# Interface mutations in a minibinder against a Thioglobus membrane protein

The target was an integral membrane protein from uncultured Candidatus Thioglobus sp.

Target sequence: MGFAFLQERRAINAGTELAVSRGHQVDKIEVKPGFGNLLLWKSIYEFDGKFYVDGIRAGMSVNIYPGTSIAKLNPADDFPWLDANTQQAKDIVRFTKFAKGFVALHPDNPNIVIDMRYSLVPNQIQPMWMIEVDQTKNKTEHIKYSHKRKNTESNYALFWRMLKGDR

Starting minibinder sequence: MDEFEKFLRSKMIKTFIENAYQLFNGNKELFEQIFESIVDDFKDLFDEDEIREEFYKFLEKNR

Folding the sequences together gives this model.
């Protein structure tokens, strides 16, 4: 078992303890390492229909960067106009399976479904990729892939500060 | 895996590679030197062969 396994377990344990400290019962927690490192981790878990994202730095001691929460996607509530037999509806199901259920509406656009698992800054909702529903499409047309074109310099700076263990 | 799923996975991997490349300030030579570390970071998310294929395509386009 390598060092990566140890760091993943430390991140899982810290994320679980954080959820417990909030009074949340967690069945499923995911941790994702940051780019090119085993120190800074994104934690995501589901509780009571919401996802919670936090940053965890597994250094000599464990540092927590509390994040935010967002409602889990509910297609019946979120896209009530979209017939389940349309290609776009099927594409949402496909995207949801790929994301292992970690999908939500984009906070700024109700036509966008985001994958919650990946962000440069681990304690934020900064989707790397997403899909966009278009009401004008016919029933055979596929959903549109969408992505964040670039991160800001301030987000890169924040990532490096967190990686270094700064507050 | 159908053609649309292959399309989405390819796009997601390309997005991932572009974001990683930008983190290293577009330094192609440094990015190539750390390639295996990048693959290891994300092999739980994507198949290693998928990542390698897209990585080499990315390098060809950015020659």
């Amino acid at each position: 078992m390598g060092f990566a396994f140890l760091q993943e377990r430390r991140a899982i344990n810290a994320g679980t303890e954080l959820a417990v400290s909030r009074g949340h019962q967690v069945d499923k927690i995911e941790v994702k390492p940051g780019f090119g490192n085993l120190l800074l981790w994104k934690s995501i878990y589901e509780f009571d229909g919401k996802f919670y994202v936090d940053g965890i730095r597994a250094g000599m001691s464990v540092n927590i960067y509390p994040g935010t929460s967002i409602a889990k996607l509910n297609p019946a509530d979120d896209f009530p106009w979209l017939d389940a037999n349309t290609q776009q509806a099927k594409d949402i199901v496909r995207f949801t399976k790929f994301a292992k259920g970690f999908v939500a509406l984009h906070p700024d656009n109700p036509n966008i479904v985001i994958d919650m698992r990946y962000s440069l800054v681990p304690n934020q909702i900064q989707p790397m990729w997403m899909i966009e529903v278009d009401q004008t499409k016919n029933k055979t047309e596929h959903i549109k892939y969408s992505h964040k074109r670039k991160n800001t310099e301030s987000n890169y700076a924040l990532f490096w500060r967190m990686l270094k263990g700064d507050r | 895996m159908d053609e649309f799923e292959k399309f989405l996975r390819s796009k997601m991997i390309k997005t991932f590679i572009e974001n990683a490349y930008q983190l290293f300030n577009g330094n192609k030579e440094l990015f190539e030197q750390i390639f295996e570390s990048i693959v290891d970071d994300f092999k739980d998310l994507f198949d290693e062969d998928e990542i390698r294929e897209e990585f080499y395509k990315f390098l060809e386009k950015n020659r």

All structures and binding effects described here were computed, and none was measured.

## The aromatic contacts of the first helix

The first variant was M12Y+L23V. In the starting binder, Met12 lay against the target's Phe95, Phe98, Trp129 and Tyr145, and Leu23 against its Phe35, Tyr156, Phe159 and Trp160. The variant was predicted to bind more weakly and was set aside. Its position on the target could not be modelled reliably. Tyrosine may have crowded one aromatic cluster, or valine fallen short of the other, but their effects could not be separated.

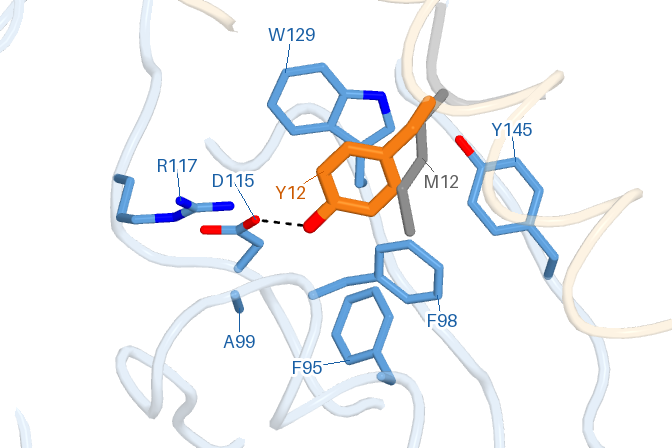
M12Y among target residues including Phe95, Phe98, Trp129 and Tyr145, with the old side chain in gray, the new one in orange and the target's residues in blue. Only one of the repeated predictions is pictured each time, with dashes for its possible hydrogen bonds; some don't hold up in repeat predictions, and the text doesn't count them.

## The second helix and the basic patch

L45K replaced a leucine in the binder's second helix that touched the target's Tyr118. Predicted affinity decreased sharply, and the starting design remained the parent sequence. No dependable bound arrangement emerged, but the target's Lys32, Lys100 and Arg117 lay nearby and could plausibly have repelled another positive charge.

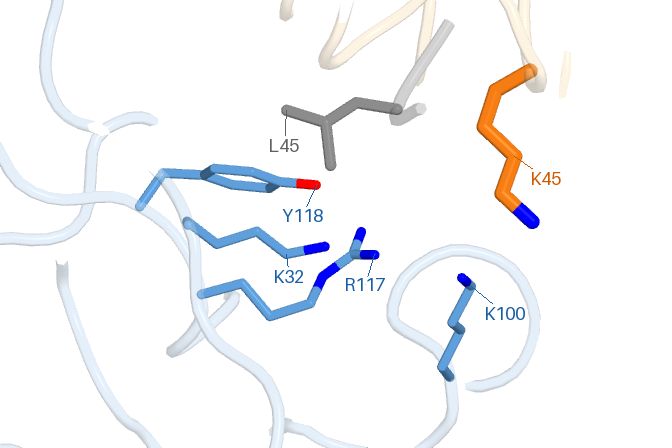
L45K laid onto the earlier design's pose, with target residues Lys32, Lys100, Arg117 and Tyr118.

I34K+L45E changed the same leucine together with binder Ile34, which had no steady contact with the target. This pair was expected to enhance affinity and became the parent sequence. Glu45 formed salt bridges with the target's Lys32, Lys100 and Arg117 and rested against its Phe98, whereas Lys34 only grazed target Gly36. Binder Ser37 also gained a hydrogen bond to that glycine's backbone. A better match to the basic patch was a likely explanation, although neither mutation was tested alone.

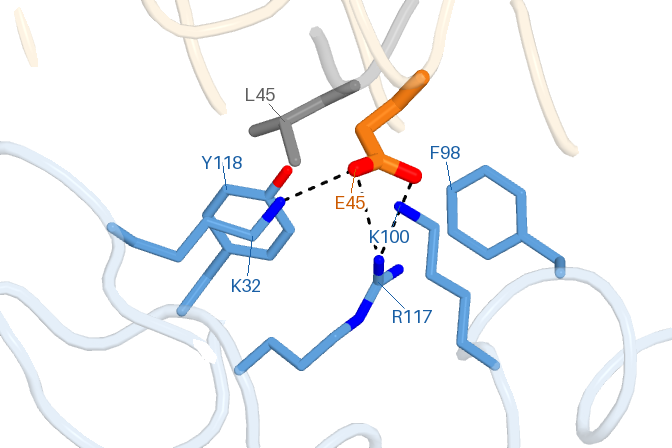
L45E with target residues Lys32, Phe98, Lys100, Arg117 and Tyr118.

## The amino-terminal end of the first helix

In F4Y+S37E, the binder residues replaced were Phe4, which contacted the target's Asp91, His142 and Ile143, and Ser37, the partner of target Gly36. Predicted binding was reduced, so neither mutation was kept. Tyr4 made a hydrogen bond to the Ile143 backbone, while Glu37 touched Gly36 without reproducing the serine's bond. A hydrogen bond from binder Thr15 to target Tyr145 also disappeared. These losses may have outweighed the gains, which included a salt bridge between binder Glu18 and target Arg149.

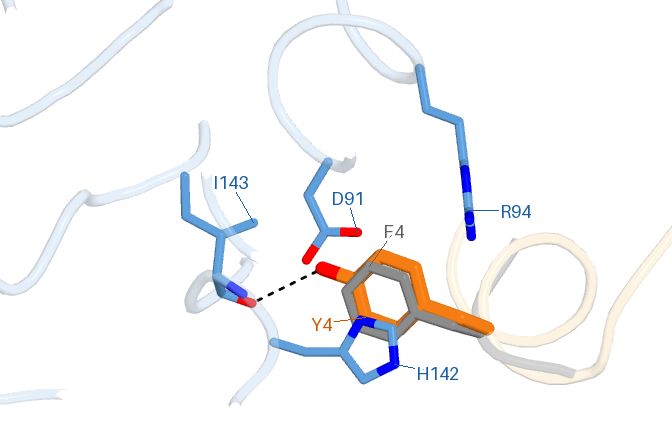
F4Y beside the target's Asp91, Arg94, His142 and Ile143.

One helical turn along, L8F enlarged a binder residue that leaned on target Tyr145. Predicted binding was essentially unchanged, and the parent sequence retained leucine. Phe8 additionally reached the target's Phe95 and Ile131, but binder Phe4 lost contact with target Ile143, and binder Thr15 lost its bond to Tyr145. The ring appeared to trade one set of interactions for another.

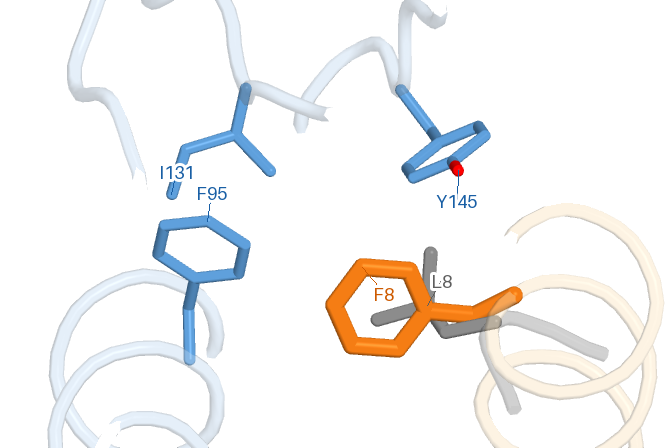
L8F with target residues Phe95, Ile131 and Tyr145.

F4H+K11Y altered binder Phe4, next to the target's Asp91, His142 and Ile143, and binder Lys11, which lay along target Tyr145. The variant underperformed in silico and was dropped. His4 hydrogen-bonded to Tyr145 and Tyr11 to target His147, but Tyr145 lost its contact with binder Met12 and its bond to binder Thr15. The new polar interactions may have come at the expense of existing packing, with either mutation potentially responsible.

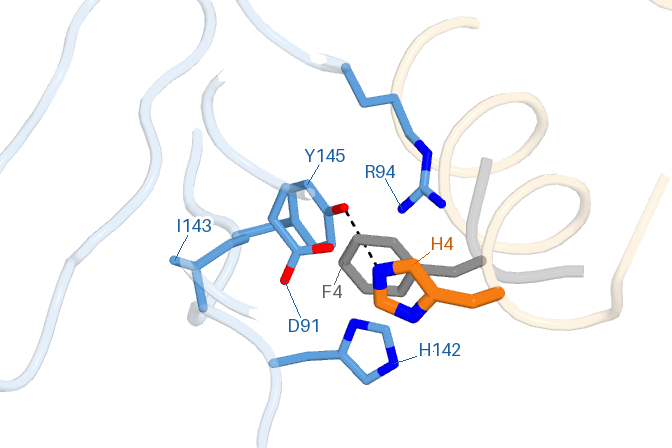
F4H with the target's Asp91, Arg94, His142, Ile143 and Tyr145.

## Charge at the basic patch

E45Q removed the charge from the binder glutamate that paired with the target's Lys32, Lys100 and Arg117, while roughly preserving its shape. Predicted affinity stayed about the same, and Glu45 was retained. Gln45 still touched target Phe98 and hydrogen-bonded to Arg117, while binder Asp44 took up a salt bridge with Lys32. A neutral polar residue thus seemed sufficient here, perhaps because its acidic neighbour could compensate.

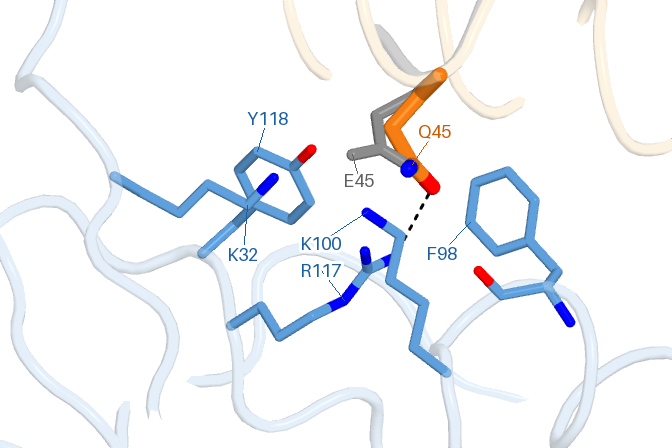
E45Q with target residues Lys32, Phe98, Lys100, Arg117 and Tyr118.

## The middle of the first helix

Binder Glu18, the site of E18V, made only glancing contact with target Arg149. The variant performed much like the parent sequence in silico and was not adopted. Valine brushed the same arginine just as lightly, suggesting that this position contributed little to the interface.

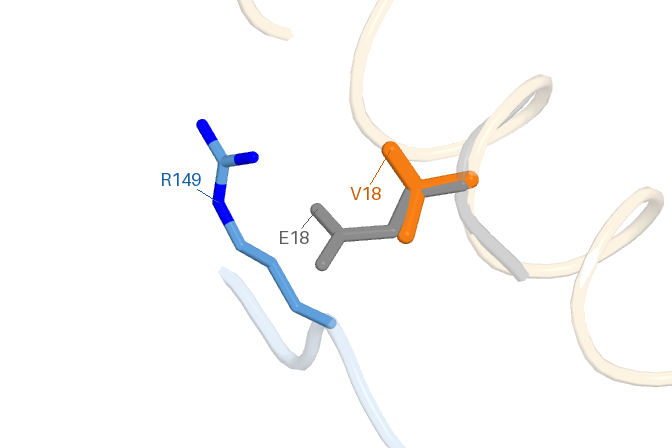
E18V beside target Arg149.

A20I put a larger hydrophobic residue in place of a binder alanine that touched target Phe35. There was no appreciable change in predicted binding, and alanine stayed. Ile20 met the same ring and found no further partner, while binder Ser37 lost its contacts with target Gly36. The extra bulk apparently offered no net benefit.

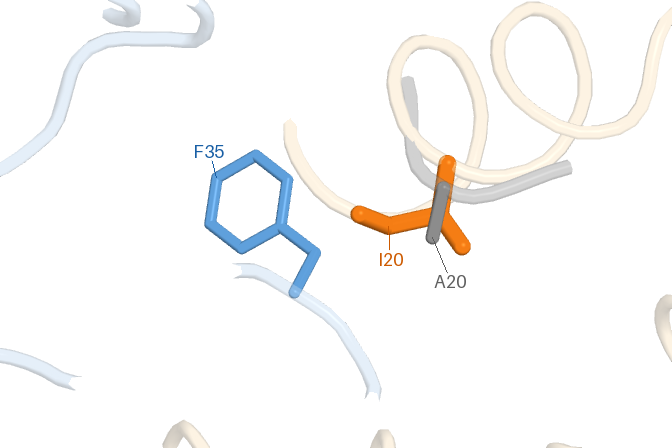
A20I beside target Phe35.

T15I replaced the binder threonine that sat against the target's Met128, Trp129 and His147 and hydrogen-bonded to its Tyr145. The mutation was expected to reduce affinity and was discarded. Ile15 kept only the His147 contact. Its side chain could not form a hydrogen bond, but L8F had lost the same bond without a net penalty, so the lost packing probably mattered as well.

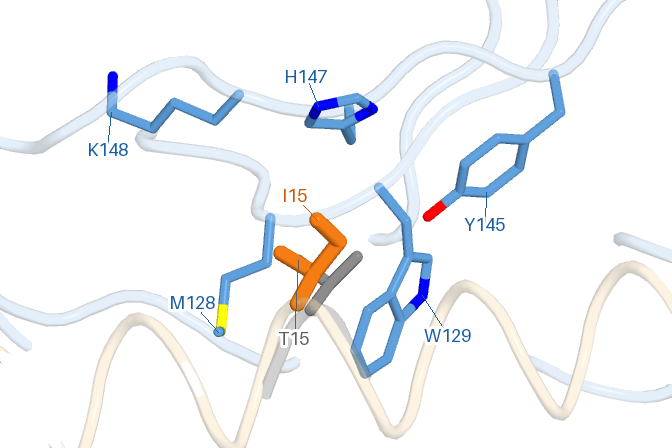
T15I with target residues Met128, Trp129, Tyr145, His147 and Lys148.

T15E exchanged that same threonine, with its bond to target Tyr145, for a longer, acidic residue. Predicted affinity increased, and this variant became the parent sequence. Glu15 preserved the hydrogen bond and the contacts with the target's Met128 and Trp129. Elsewhere, the backbones of binder Met12 and Leu23 gained hydrogen bonds to target Trp129 and Trp160, respectively, although binder Glu45 lost its salt bridge with target Lys100. Glutamate may have suited the site by combining methylene groups for packing with a polar tip.

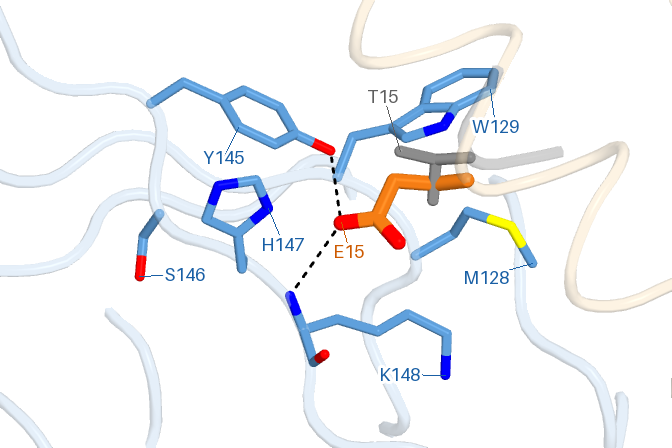
T15E among target residues including Met128, Trp129, Tyr145 and His147.

## The flanking loops and adjoining helices

S37D+F46Y changed binder Ser37, still beside target Gly36, and the binder's loop residue Phe46, which nestled against target Phe98 and Trp129. The variant was predicted to bind far more weakly and was not carried forward. Without a trustworthy model of the complex, the cause remained uncertain. A hydroxyl may have been costly to bury among aromatic rings, or aspartate may have been poorly suited to the nearby target backbone.

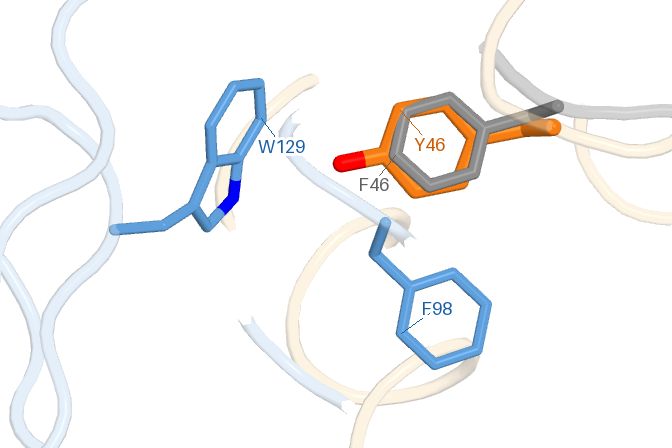
F46Y with the target's Phe98 and Trp129.

At the binder's amino terminus, D2Y+F4H replaced Asp2, which formed a salt bridge with target Arg94, and Phe4, which contacted the target's Asp91, His142 and Ile143. Predicted binding was greatly reduced, leaving the parent sequence as it was. This variant could not be placed on the target with confidence either. Removing the acidic partner of Arg94 was one plausible cost. Every variant with a more polar ring at position 4 had also underperformed in silico, although each carried a second mutation.

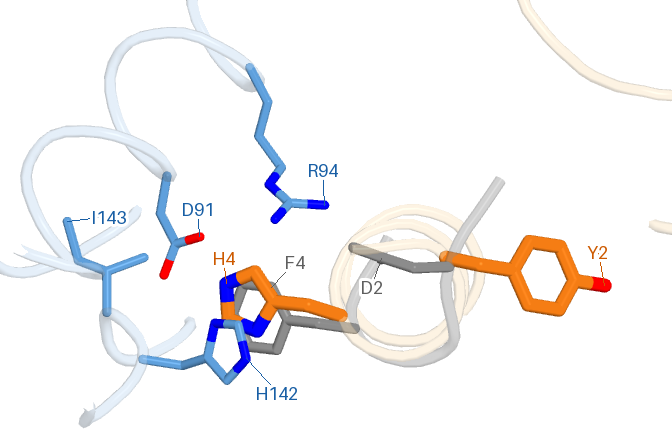
D2Y+F4H laid onto the earlier design's pose, with target residues Asp91, Arg94, His142 and Ile143.

## The hydrophobic centre and its polar rim

N19L+F42Y involved both binder helices. Asn19 had touched target Phe35 and hydrogen-bonded to target Asn151, while Phe42 had rested on target Trp129. The variant was predicted to bind more tightly, and both mutations entered the parent sequence. Leu19 contacted the target's Phe35, Leu120, Met128, Asn151 and Tyr156, and Tyr42 reached its Tyr118 as well as Trp129. Binder Glu15 gained a hydrogen bond to target His147 and a salt bridge with target Arg149. Filling a largely nonpolar pocket plausibly outweighed the loss of the asparagine's bond, but the share of each mutation was unresolved.

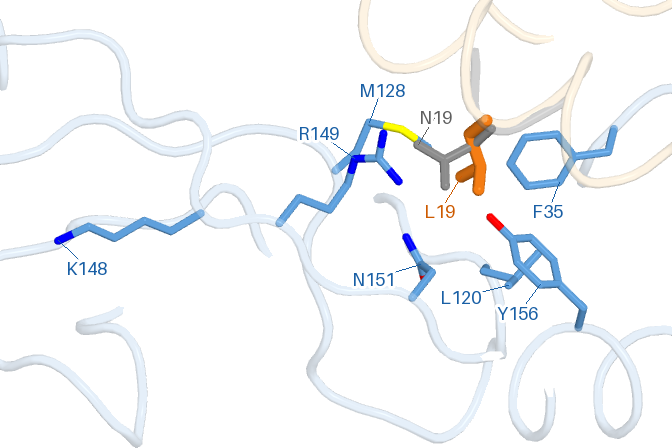
N19L among target residues including Phe35, Leu120, Met128, Asn151 and Tyr156.

M12V shortened the binder methionine that lay against the target's Phe98 and Trp129 and bonded to the latter through its backbone. A large decrease in predicted affinity followed, and methionine was kept. No reliable binding geometry was obtained. Valine, short and branched near the backbone, probably could not reach into the aromatic cluster and may also have destabilized the helix. Together with the earlier variant containing M12Y, this suggested a preference for a long, flexible side chain.

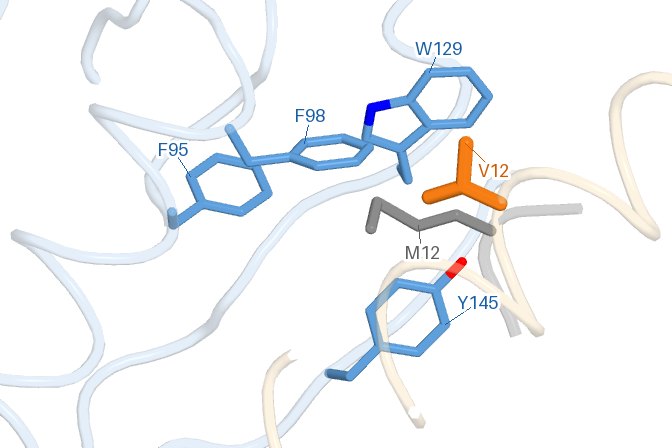
M12V with target residues Phe95, Phe98, Trp129 and Tyr145.

E5S+E15D shortened two binder glutamates. Glu5 had formed a salt bridge with target Arg94, and Glu15 had engaged the target's Met128, Trp129, Tyr145, His147 and Arg149. Predicted binding was about the same, and the parent sequence was retained. Ser5 hydrogen-bonded to Arg94, and Asp15 kept the bonds to Tyr145 and His147 while giving up Met128, Trp129 and the Arg149 salt bridge. The surviving hydrogen bonds may have sufficed, perhaps helped by renewed contact between binder Met12 and target Tyr145.

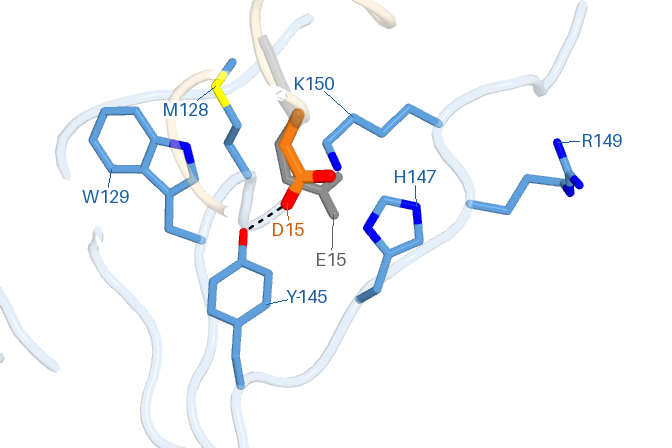
E15D among target residues including Met128, Trp129, Tyr145, His147 and Arg149.

## The interface as a whole

The best design overall carried T15E+N19L+I34K+F42Y+L45E. It was predicted to bind far more tightly than the starting design, and its interface was modelled with confidence.

Final sequence: MDEFEKFLRSKMIKEFIELAYQLFNGNKELFEQKFESIVDDYKDEFDEDEIREEFYKFLEKNR

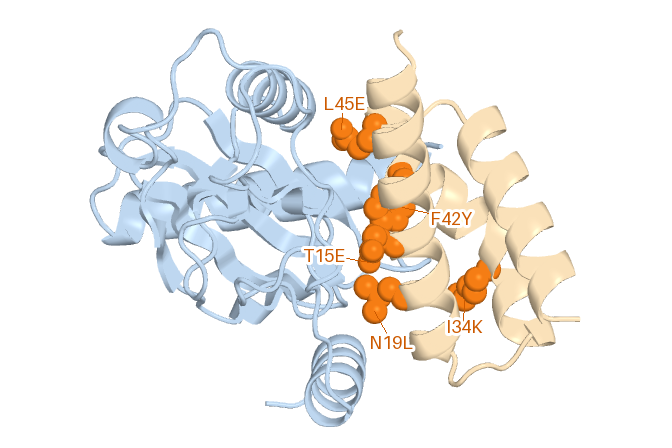
The whole final complex, with the target in pale blue, the binder in pale orange and the side chains that differ from the start as orange spheres.

The predictions favored a hydrophobic binder face spanning two aromatic regions of the target. Around the target's Phe98 and Trp129, this meant a flexible methionine at binder position 12, supported by the rings of Phe16, Tyr42 and Phe46. Around its Phe35, Leu120 and Tyr156, it meant leucines at binder positions 19 and 23. At the rim, the predictions favored a carboxylate at position 15 able to bond to the target's Tyr145 and His147, and glutamate or glutamine at position 45 facing the basic patch. They also supported retaining the binder's Asp2, Phe4 and Ser37, although only on the evidence of paired mutations.

The clearest changes to avoid were a positive charge at binder position 45, a short branched residue at 12 and a nonpolar replacement at 15. More tentatively, the predictions disfavored polar rings at 4, 12 and 46, valine at 23 and an acid at 37. Added bulk at 8 or 20, or valine at 18, brought no predicted gain.